Researcher: This site on the bacterial ribonuclease VapC mixes greasy side chains with charged ones, across helices and loops. A binder has to cover the first kind without stranding the second away from water or a partner.

The target sequence is: MPFVVDASVSATWLLPDEGNLVASAAYERLLTDHAIVPSLWWFEMCNIFLTNVRRGRVTREQADRALALLADLPIAIDPAPDHERLMRLARAHGLTAYDAAYLALAVRDGVPLVTMDQALHQAAVAEGCAFRS

The starting 76-residue minibinder is: MEIDKEKYPAIYYGYKRFMKAVEASKGDKESRAITKRALKFNRDVLVLFTGYYPDPRLKKYLKEAEELLKEYEKED

Structure prediction before any mutation:
């Protein structure tokens, strides 16, 4: 069964000090399944590494290698946002459009959403698509 | 191997999961291929991590990941 993963969980795979049990379980699912993400996810991941380069925490080469490793994972980018579902979910749960984009994919496809964001996780619980361990 | 869960939780949880997968490997082609991809990713991520911080513990973790992958590849 595929699942939706957000940028917060994805980033923990590439930063040694950010991991947790939920993020590790999400990576384990990628070994046998694939993830689905909105196109905004890729911009979020790029921005995380651009910020780390600007702050001098990683080099440009290291960021490029990290993004290349990420691009090799079985993560499918969904190109077609369902704006009506997105807006409905954003209003119902008090989410930003960015967070609602992830939830809308999970609701549309009837698949779990994995996130470390508390508000987004609670919205996923309410919609019946939160990961249950 | 002892991994500092407080400083390197990503490595700690990743290592436990990879060791569990290696032990559970059944020897069929698909199970071994999945485990091999996981070990390669873990090794490649540890290469990145050793570049991020000047911590000798990261080099030790990388060396152990490289040895594990090499041992696993011998059975191909």
């Amino acid at each position: 069964m595929p699942f939706v993963v957000d940028a917060s969980v994805s980033a923990t795979w590439l930063l040694p000090d950010e991991g947790n049990l939920v993020a590790s379980a999400a990576y384990e699912r990628l070994l046998t399944d694939h993830a689905i993400v909105p196109s905004l996810w890729w911009f979020e991941m790029c921005n995380i590494f651009l910020t780390n380069v600007r702050r001098g925490r990683v080099t440009r080469e290291q960021a490029d290698r990290a993004l290349a490793l990420l691009a090799d994972l079985p993560i499918a980018i969904d190109p077609a946002p369902d704006h009506e579902r997105l807006m409905r979910l954003a209003r119902a749960h008090g989410l930003t459009a960015y967070d609602a984009a992830y939830l809308a994919l999970a609701v549309r496809d009837g698949v779990p959403l994995v996130t470390m964001d508390q508000a987004l996780h609670q919205a996923a619980v309410a919609e019946g698509c939160a990961f249950r361990s | 191997m002892e991994i500092d869960k407080e400083k390197y939780p990503a490595i700690y949880y990743g290592y436990k999961r990879f060791m569990k997968a290696v032990e559970a490997s059944k020897g069929d082609k698909e199970s071994r291929a999945i485990t091999k991809r996981a070990l390669k990713f873990n090794r490649d991520v540890l290469v990145l991590f050793t570049g991020y911080y000047p911590d000798p513990r990261l080099k030790k973790y990388l060396k152990e990941a490289e040895e594990l992958l090499k041992e696993y590849e011998k059975e191909d």

Modeller: The structures and changes in binding discussed here are all computed, not measured.

Researcher: Binder Glu2, in the opening loop, has no stable contact with the target. If p.Glu2Asp is made, would you expect a stronger or weaker binder?

Modeller: Neither; predicted binding is comparable. Asp2 also has no lasting partner, so shortening this acid probably matters little. The starting design remains the parent.

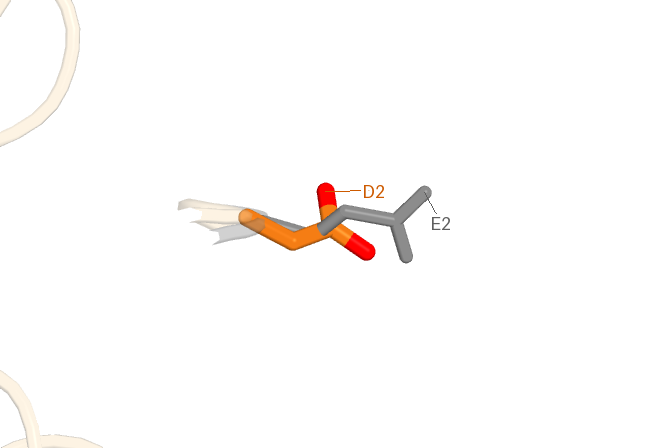
The p.Glu2Asp site, with the old side chain gray and the new one orange; target residues, blue in other close-ups, are too distant to appear. These views use one predicted model apiece and draw its polar contacts as dashes; the description keeps to bonds found in a majority of the models.

Researcher: Binder Arg17, in helix 1, rests against target Glu28. Binder Tyr52, in helix 2, hydrogen-bonds to the target's Leu14 backbone and touches its Pro16, Val58 and Gln62. How does p.Arg17Met/p.Tyr52Val affect recognition?

Modeller: Recognition is predicted to suffer, so the parent stays. No reliable bound arrangement emerges. Valine lacks tyrosine's reach and hydroxyl, a plausible cost, but the two mutations cannot be separated.

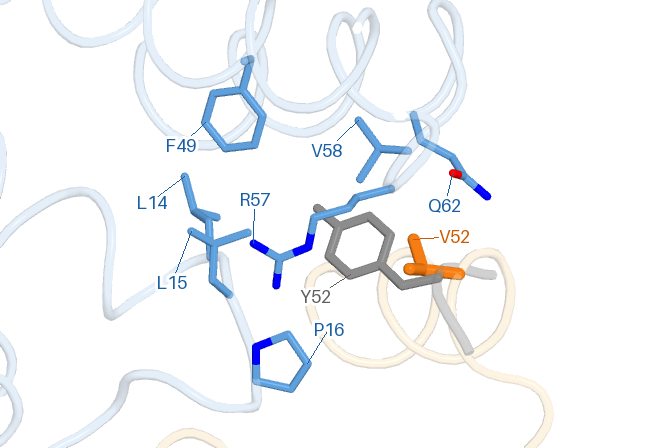
The p.Tyr52Val site with target Leu14, Leu15, Pro16, Val58 and Gln62.

Researcher: Binder Glu6, in the opening loop, has no regular partner on the target. I claim the p.Glu6Ile mutant and the parent bind about equally in the model. True or false?

Modeller: False; the mutant is predicted to bind far better and becomes the parent. Ile6 lies against target Asn20 and Leu21 and forms a backbone-to-backbone hydrogen bond with that asparagine. The binder shifts, its Lys5 engaging target Ser24 and Glu28, while its Tyr8 and Ala10 give up contacts with target Pro16. A branched hydrocarbon probably suits the leucine surface better than an acid does, anchoring the loop.

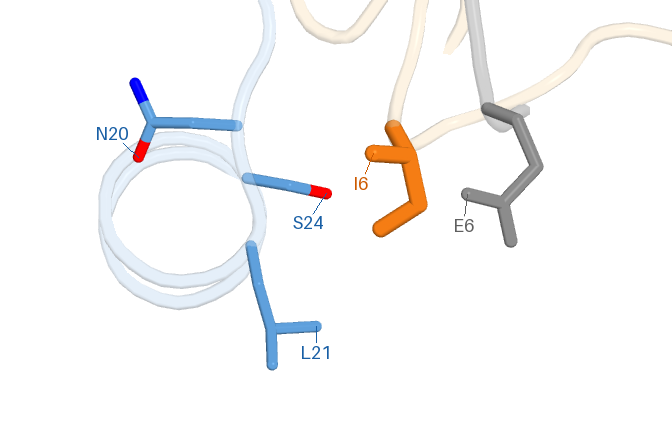
The p.Glu6Ile site with target Asn20, Leu21 and Ser24, the old binder overlaid on the new pose.

Researcher: Binder Pro9, in helix 1, now sits against target Ser24 and Tyr27. Would p.Pro9Asn bind better or worse than the parent?

Modeller: Worse, by prediction, so it is dropped. Asn9 finds no lasting contact. New hydrogen bonds form from binder Asp4 and Lys7, but binder Lys5 and Ile6 lose theirs. Proline's rigid ring may both supply packing and orient the preceding loop.

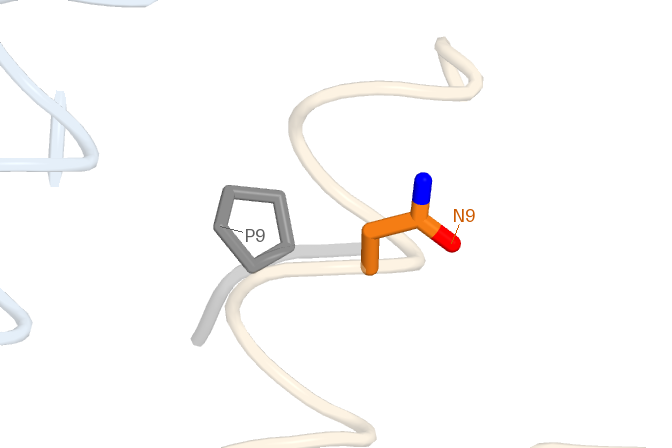
The p.Pro9Asn site, the old binder overlaid on the new pose, with no target residue near enough to draw.

Researcher: Binder Phe49, in helix 2, touches target Leu14. Binder Tyr53, in the following loop, covers target Pro16 and Asp17, hydrogen-bonding to the latter's backbone and side chain. Characterise the effect of p.Phe49Trp/p.Tyr53Lys.

Modeller: Neutral: modelled binding is about the same, and the parent stays. Trp49 spreads over target Leu14, Leu15 and Pro16, and Lys53 forms a salt bridge with target Asp17. These gains may offset losing the tyrosine's contacts and binder Ile6's backbone bond.

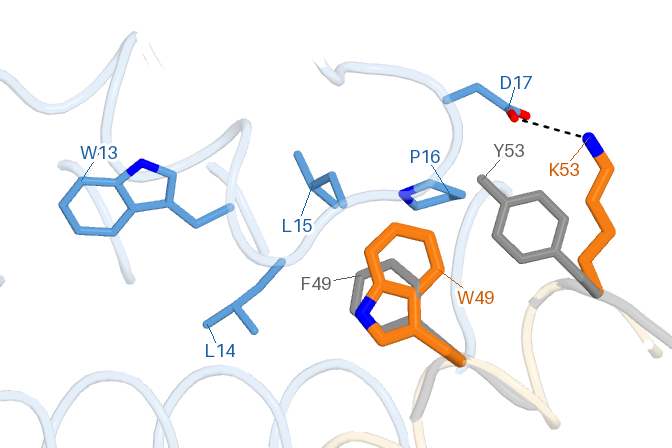
The p.Phe49Trp/p.Tyr53Lys sites with target Trp13, Leu14, Leu15, Pro16 and Asp17.

Researcher: In helix 2, binder Arg37 forms a salt bridge with target Asp72, and binder Leu48 nestles among target Leu14, Gln62 and Ala66. Would you call p.Arg37Met/p.Leu48Met a stronger or weaker binder?

Modeller: Far weaker in the prediction, and it is not kept. Met37 has no stable contact, while Met48 meets target Leu14, Arg65, Ala66 and Leu69. Binder Tyr12, Arg17 and Lys20 also lose contacts. Flexible methionine may fit less snugly than branched leucine, though neither mutation is isolated.

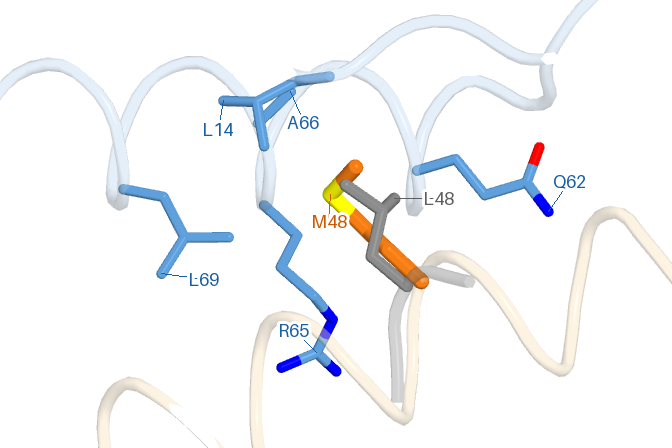
The p.Leu48Met site with target Leu14, Gln62, Arg65, Ala66 and Leu69.

Researcher: Binder Tyr13, in helix 1, contacts target Tyr27, Leu30, Leu31 and Leu73. Binder Tyr52 still bonds to the target's Leu14 backbone and covers the patch around it. Can you explain how p.Tyr13Phe/p.Tyr52Ser affects recognition?

Modeller: Predicted recognition suffers greatly, so the parent stands. The mutant cannot be placed on the target with confidence. Phenylalanine keeps a ring whereas serine does not, which suggests position 52, as in the valine mutant, but losing Tyr13's hydroxyl could contribute.

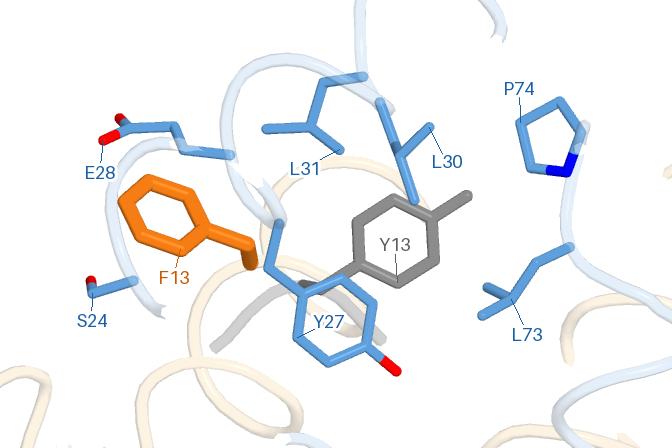
The p.Tyr13Phe site overlaid on the parent's pose, with target residues including Tyr27, Glu28, Leu30, Leu31 and Leu73.

Researcher: Binder Asp44, in helix 2, pairs its charge with target Arg65 and touches target Leu69. True or false: p.Asp44Asn and the parent bind about equally?

Modeller: True, as modelled, and the parent is retained. Asn44 only grazes those residues, and binder Tyr12 loses its hydrogen bond to target Glu28. The salt bridge may be worth little because water competes for both charges.

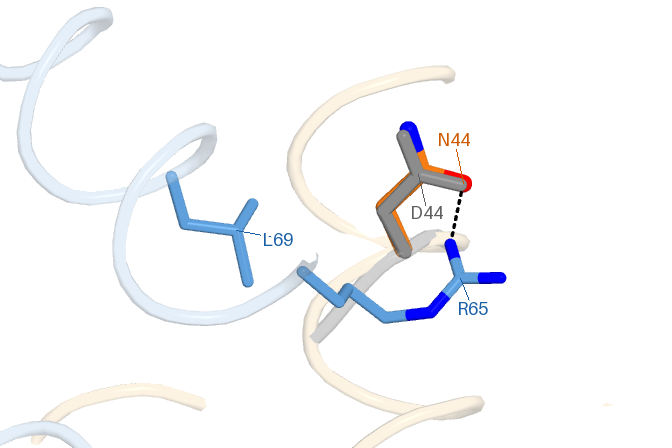
The p.Asp44Asn site with target Arg65 and Leu69.

Researcher: The binder's loop residue Lys5 makes a backbone hydrogen bond to target Ser24 and a salt bridge with target Glu28. Binder Val47, in helix 2, touches target Arg65. Would p.Lys5Thr/p.Val47Tyr bind better or worse?

Modeller: Far worse, the prediction says, so it is discarded. Tyr47 still meets target Arg65, but Thr5 has no steady partner, and binder Ile6 loses its backbone bond. A loosened loop could explain this, although the bulky tyrosine may share responsibility.

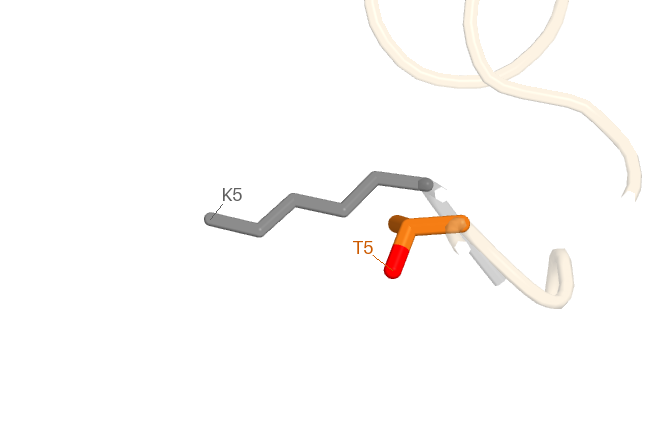
The p.Lys5Thr site, the old binder overlaid on the new pose, with no target residue near enough to draw.

Researcher: Return to binder Leu48, against target Leu14, Gln62 and Ala66. How would you characterise p.Leu48Pro?

Modeller: Very unfavourable: predicted binding falls sharply, and leucine stays. No dependable pose is found. Proline lacks the backbone hydrogen a helix needs, so it probably distorts helix 2 as well as removing leucine's packing.

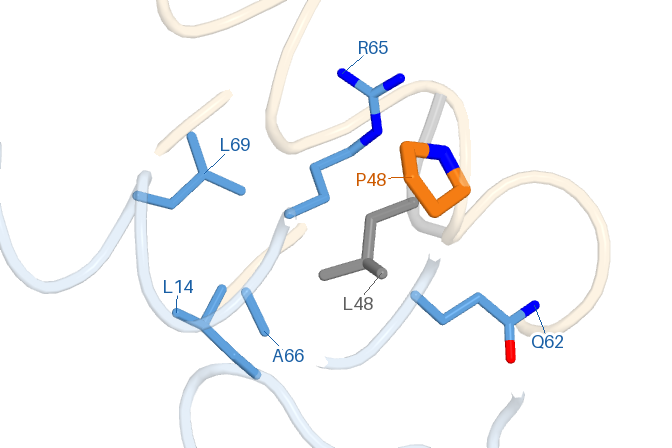
The p.Leu48Pro site overlaid on the parent's pose, with target Leu14, Gln62, Arg65, Ala66 and Leu69.

Researcher: Besides its hydrogen bond, binder Tyr52 lies against target Leu14, Leu15, Pro16, Val58 and Gln62. If p.Tyr52Trp is made, is the binder stronger or weaker?

Modeller: Neither; expected binding is comparable, and tyrosine stays. Trp52 covers the same residues and hydrogen-bonds to target Gln62 instead, while binder Ile6 and Pro9 lose some contacts. Given the valine and serine mutants, a large aromatic face seems more important than a particular hydrogen bond.

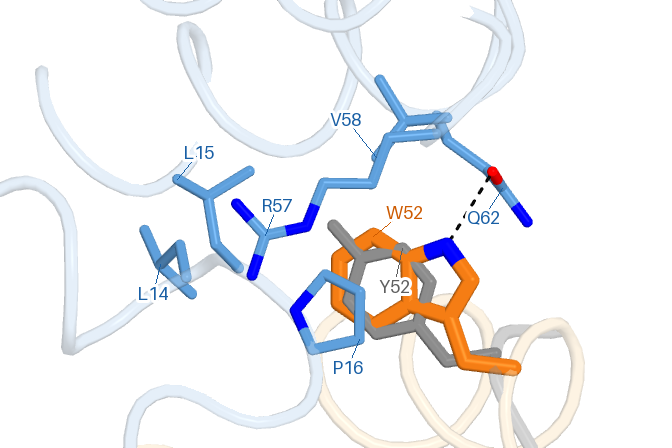
The p.Tyr52Trp site with target Leu14, Leu15, Pro16, Arg57, Val58 and Gln62.

Researcher: Binder Lys5 holds target Ser24 and Glu28, and binder Arg37 pairs with target Asp72. What does p.Lys5Pro/p.Arg37Lys do to recognition?

Modeller: Recognition is predicted to improve, and this mutant becomes the parent. Both salt bridges disappear, and Lys37 has no lasting contact. Pro5 keeps the backbone bond to target Ser24, and binder Tyr13 replaces Tyr12 in hydrogen-bonding to target Glu28. Proline may stiffen the loop in a useful shape, as threonine would not, but neither mutation can take sole credit.

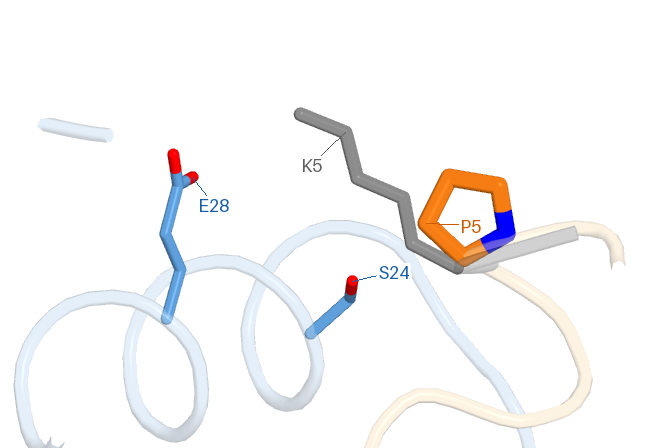
The p.Lys5Pro site with target Ser24 and Glu28.

Researcher: Binder Glu64, in helix 3, makes no stable target contact. Suppose I claim p.Glu64Ile and the parent are modelled to bind about equally. True or false?

Modeller: False; the mutant is predicted to bind worse and is set aside. Ile64 has no steady partner either, while binder Tyr13 trades target Glu28 for target Leu30 and Leu73. The contacts do not explain how the mutation causes this.

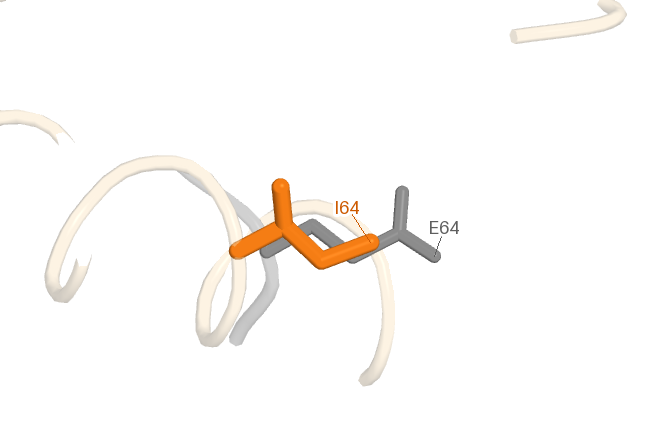
The p.Glu64Ile site, with no target residue near enough to draw.

Researcher: In helix 2, binder Asn42 has no regular target contact, and binder Val45 rests on target Leu69. Would p.Asn42Gln/p.Val45Ala bind better or worse than the parent?

Modeller: Neither; computed binding is about the same, so the parent continues. Gln42 stays unengaged, Ala45 only brushes target Leu69, and binder Ile6 loses its backbone bond. The valine's contact appears to be a minor one.

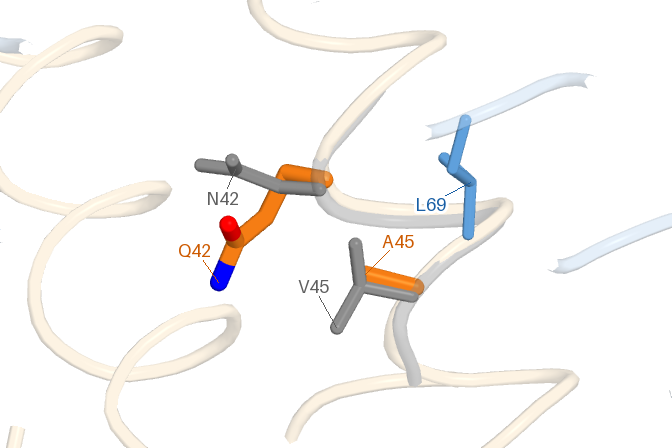
The p.Asn42Gln/p.Val45Ala sites with target Leu69.

Researcher: Binder Lys7, in the opening loop, skims target Gly19, and binder Lys16, in helix 1, lies against target Leu31. Characterise the effect of p.Lys7Thr/p.Lys16Trp.

Modeller: Strongly unfavourable for predicted binding, so it is not carried forward. Thr7 just reaches target Ser24, and Trp16 has no stable contact. The binder shifts, and its Pro5 and Ile6 lose their backbone bonds. Either mutation might dislodge the loop, and new contacts from binder Ile3 and Tyr8 apparently do not compensate.

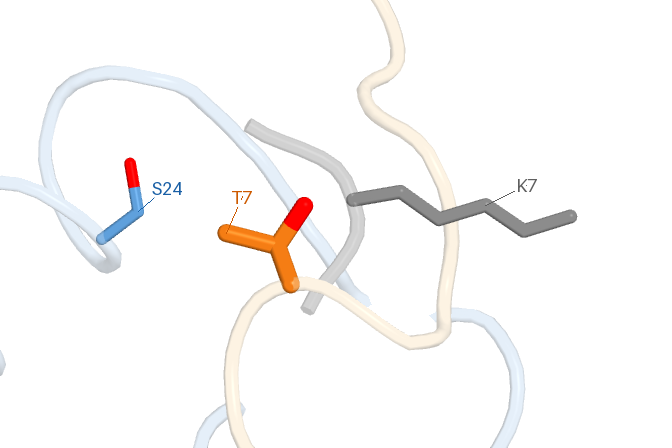
The p.Lys7Thr site with target Ser24, the old binder overlaid on the new pose.

Researcher: Binder Lys20, in helix 1, lightly touches target Leu31 and Thr32. Can you help me understand the effect of p.Lys20Arg on recognition?

Modeller: Predicted recognition looks essentially the same, and the parent stays. Arg20 settles against target Leu31, but exchanging long, positive side chains at the interface's edge probably adds little.

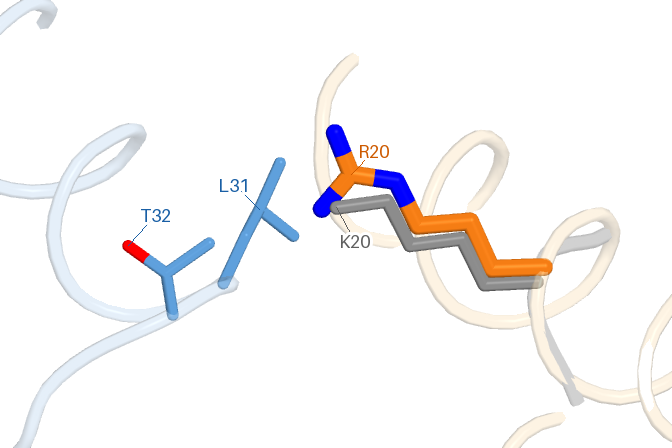
The p.Lys20Arg site with target Leu31 and Thr32.

Researcher: Which design is best overall?

Modeller: The one carrying p.Lys5Pro/p.Glu6Ile/p.Arg37Lys. It is predicted to bind far better than the start, with a confidently modelled interface.

Its sequence is: MEIDPIKYPAIYYGYKRFMKAVEASKGDKESRAITKKALKFNRDVLVLFTGYYPDPRLKKYLKEAEELLKEYEKED

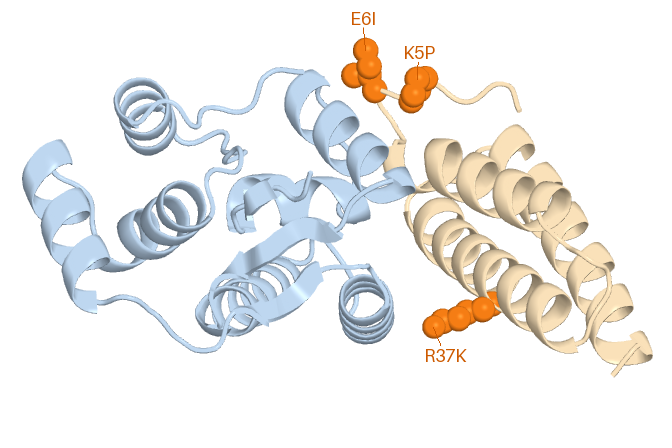
The whole final complex, with the target pale blue, the binder pale orange and the side chains changed by p.Lys5Pro/p.Glu6Ile/p.Arg37Lys as orange spheres.

Researcher: What does this target want from a binder?

Modeller: The predictions favour an anchored opening loop. The clearest gain comes from hydrophobic Ile6 against target Asn20 and Leu21, flanked in the binder by rigid Pro9 and, less certainly, Pro5. In helix 1, binder Tyr13 offers a ring to target Tyr27 and Leu31 and a hydrogen bond to target Glu28. In helix 2, they favour leucine at binder position 48, against target Leu14 and Ala66, and a large aromatic at 52, over target Pro16 and Val58.

The salt bridges from binder positions 5, 37 and 44 look dispensable. The predictions argue against proline at 48, asparagine in place of Pro9 and, on evidence from paired mutations, small side chains at 52. Even away from the interface, as at binder position 64, replacing a charge with a greasy side chain can weaken predicted binding.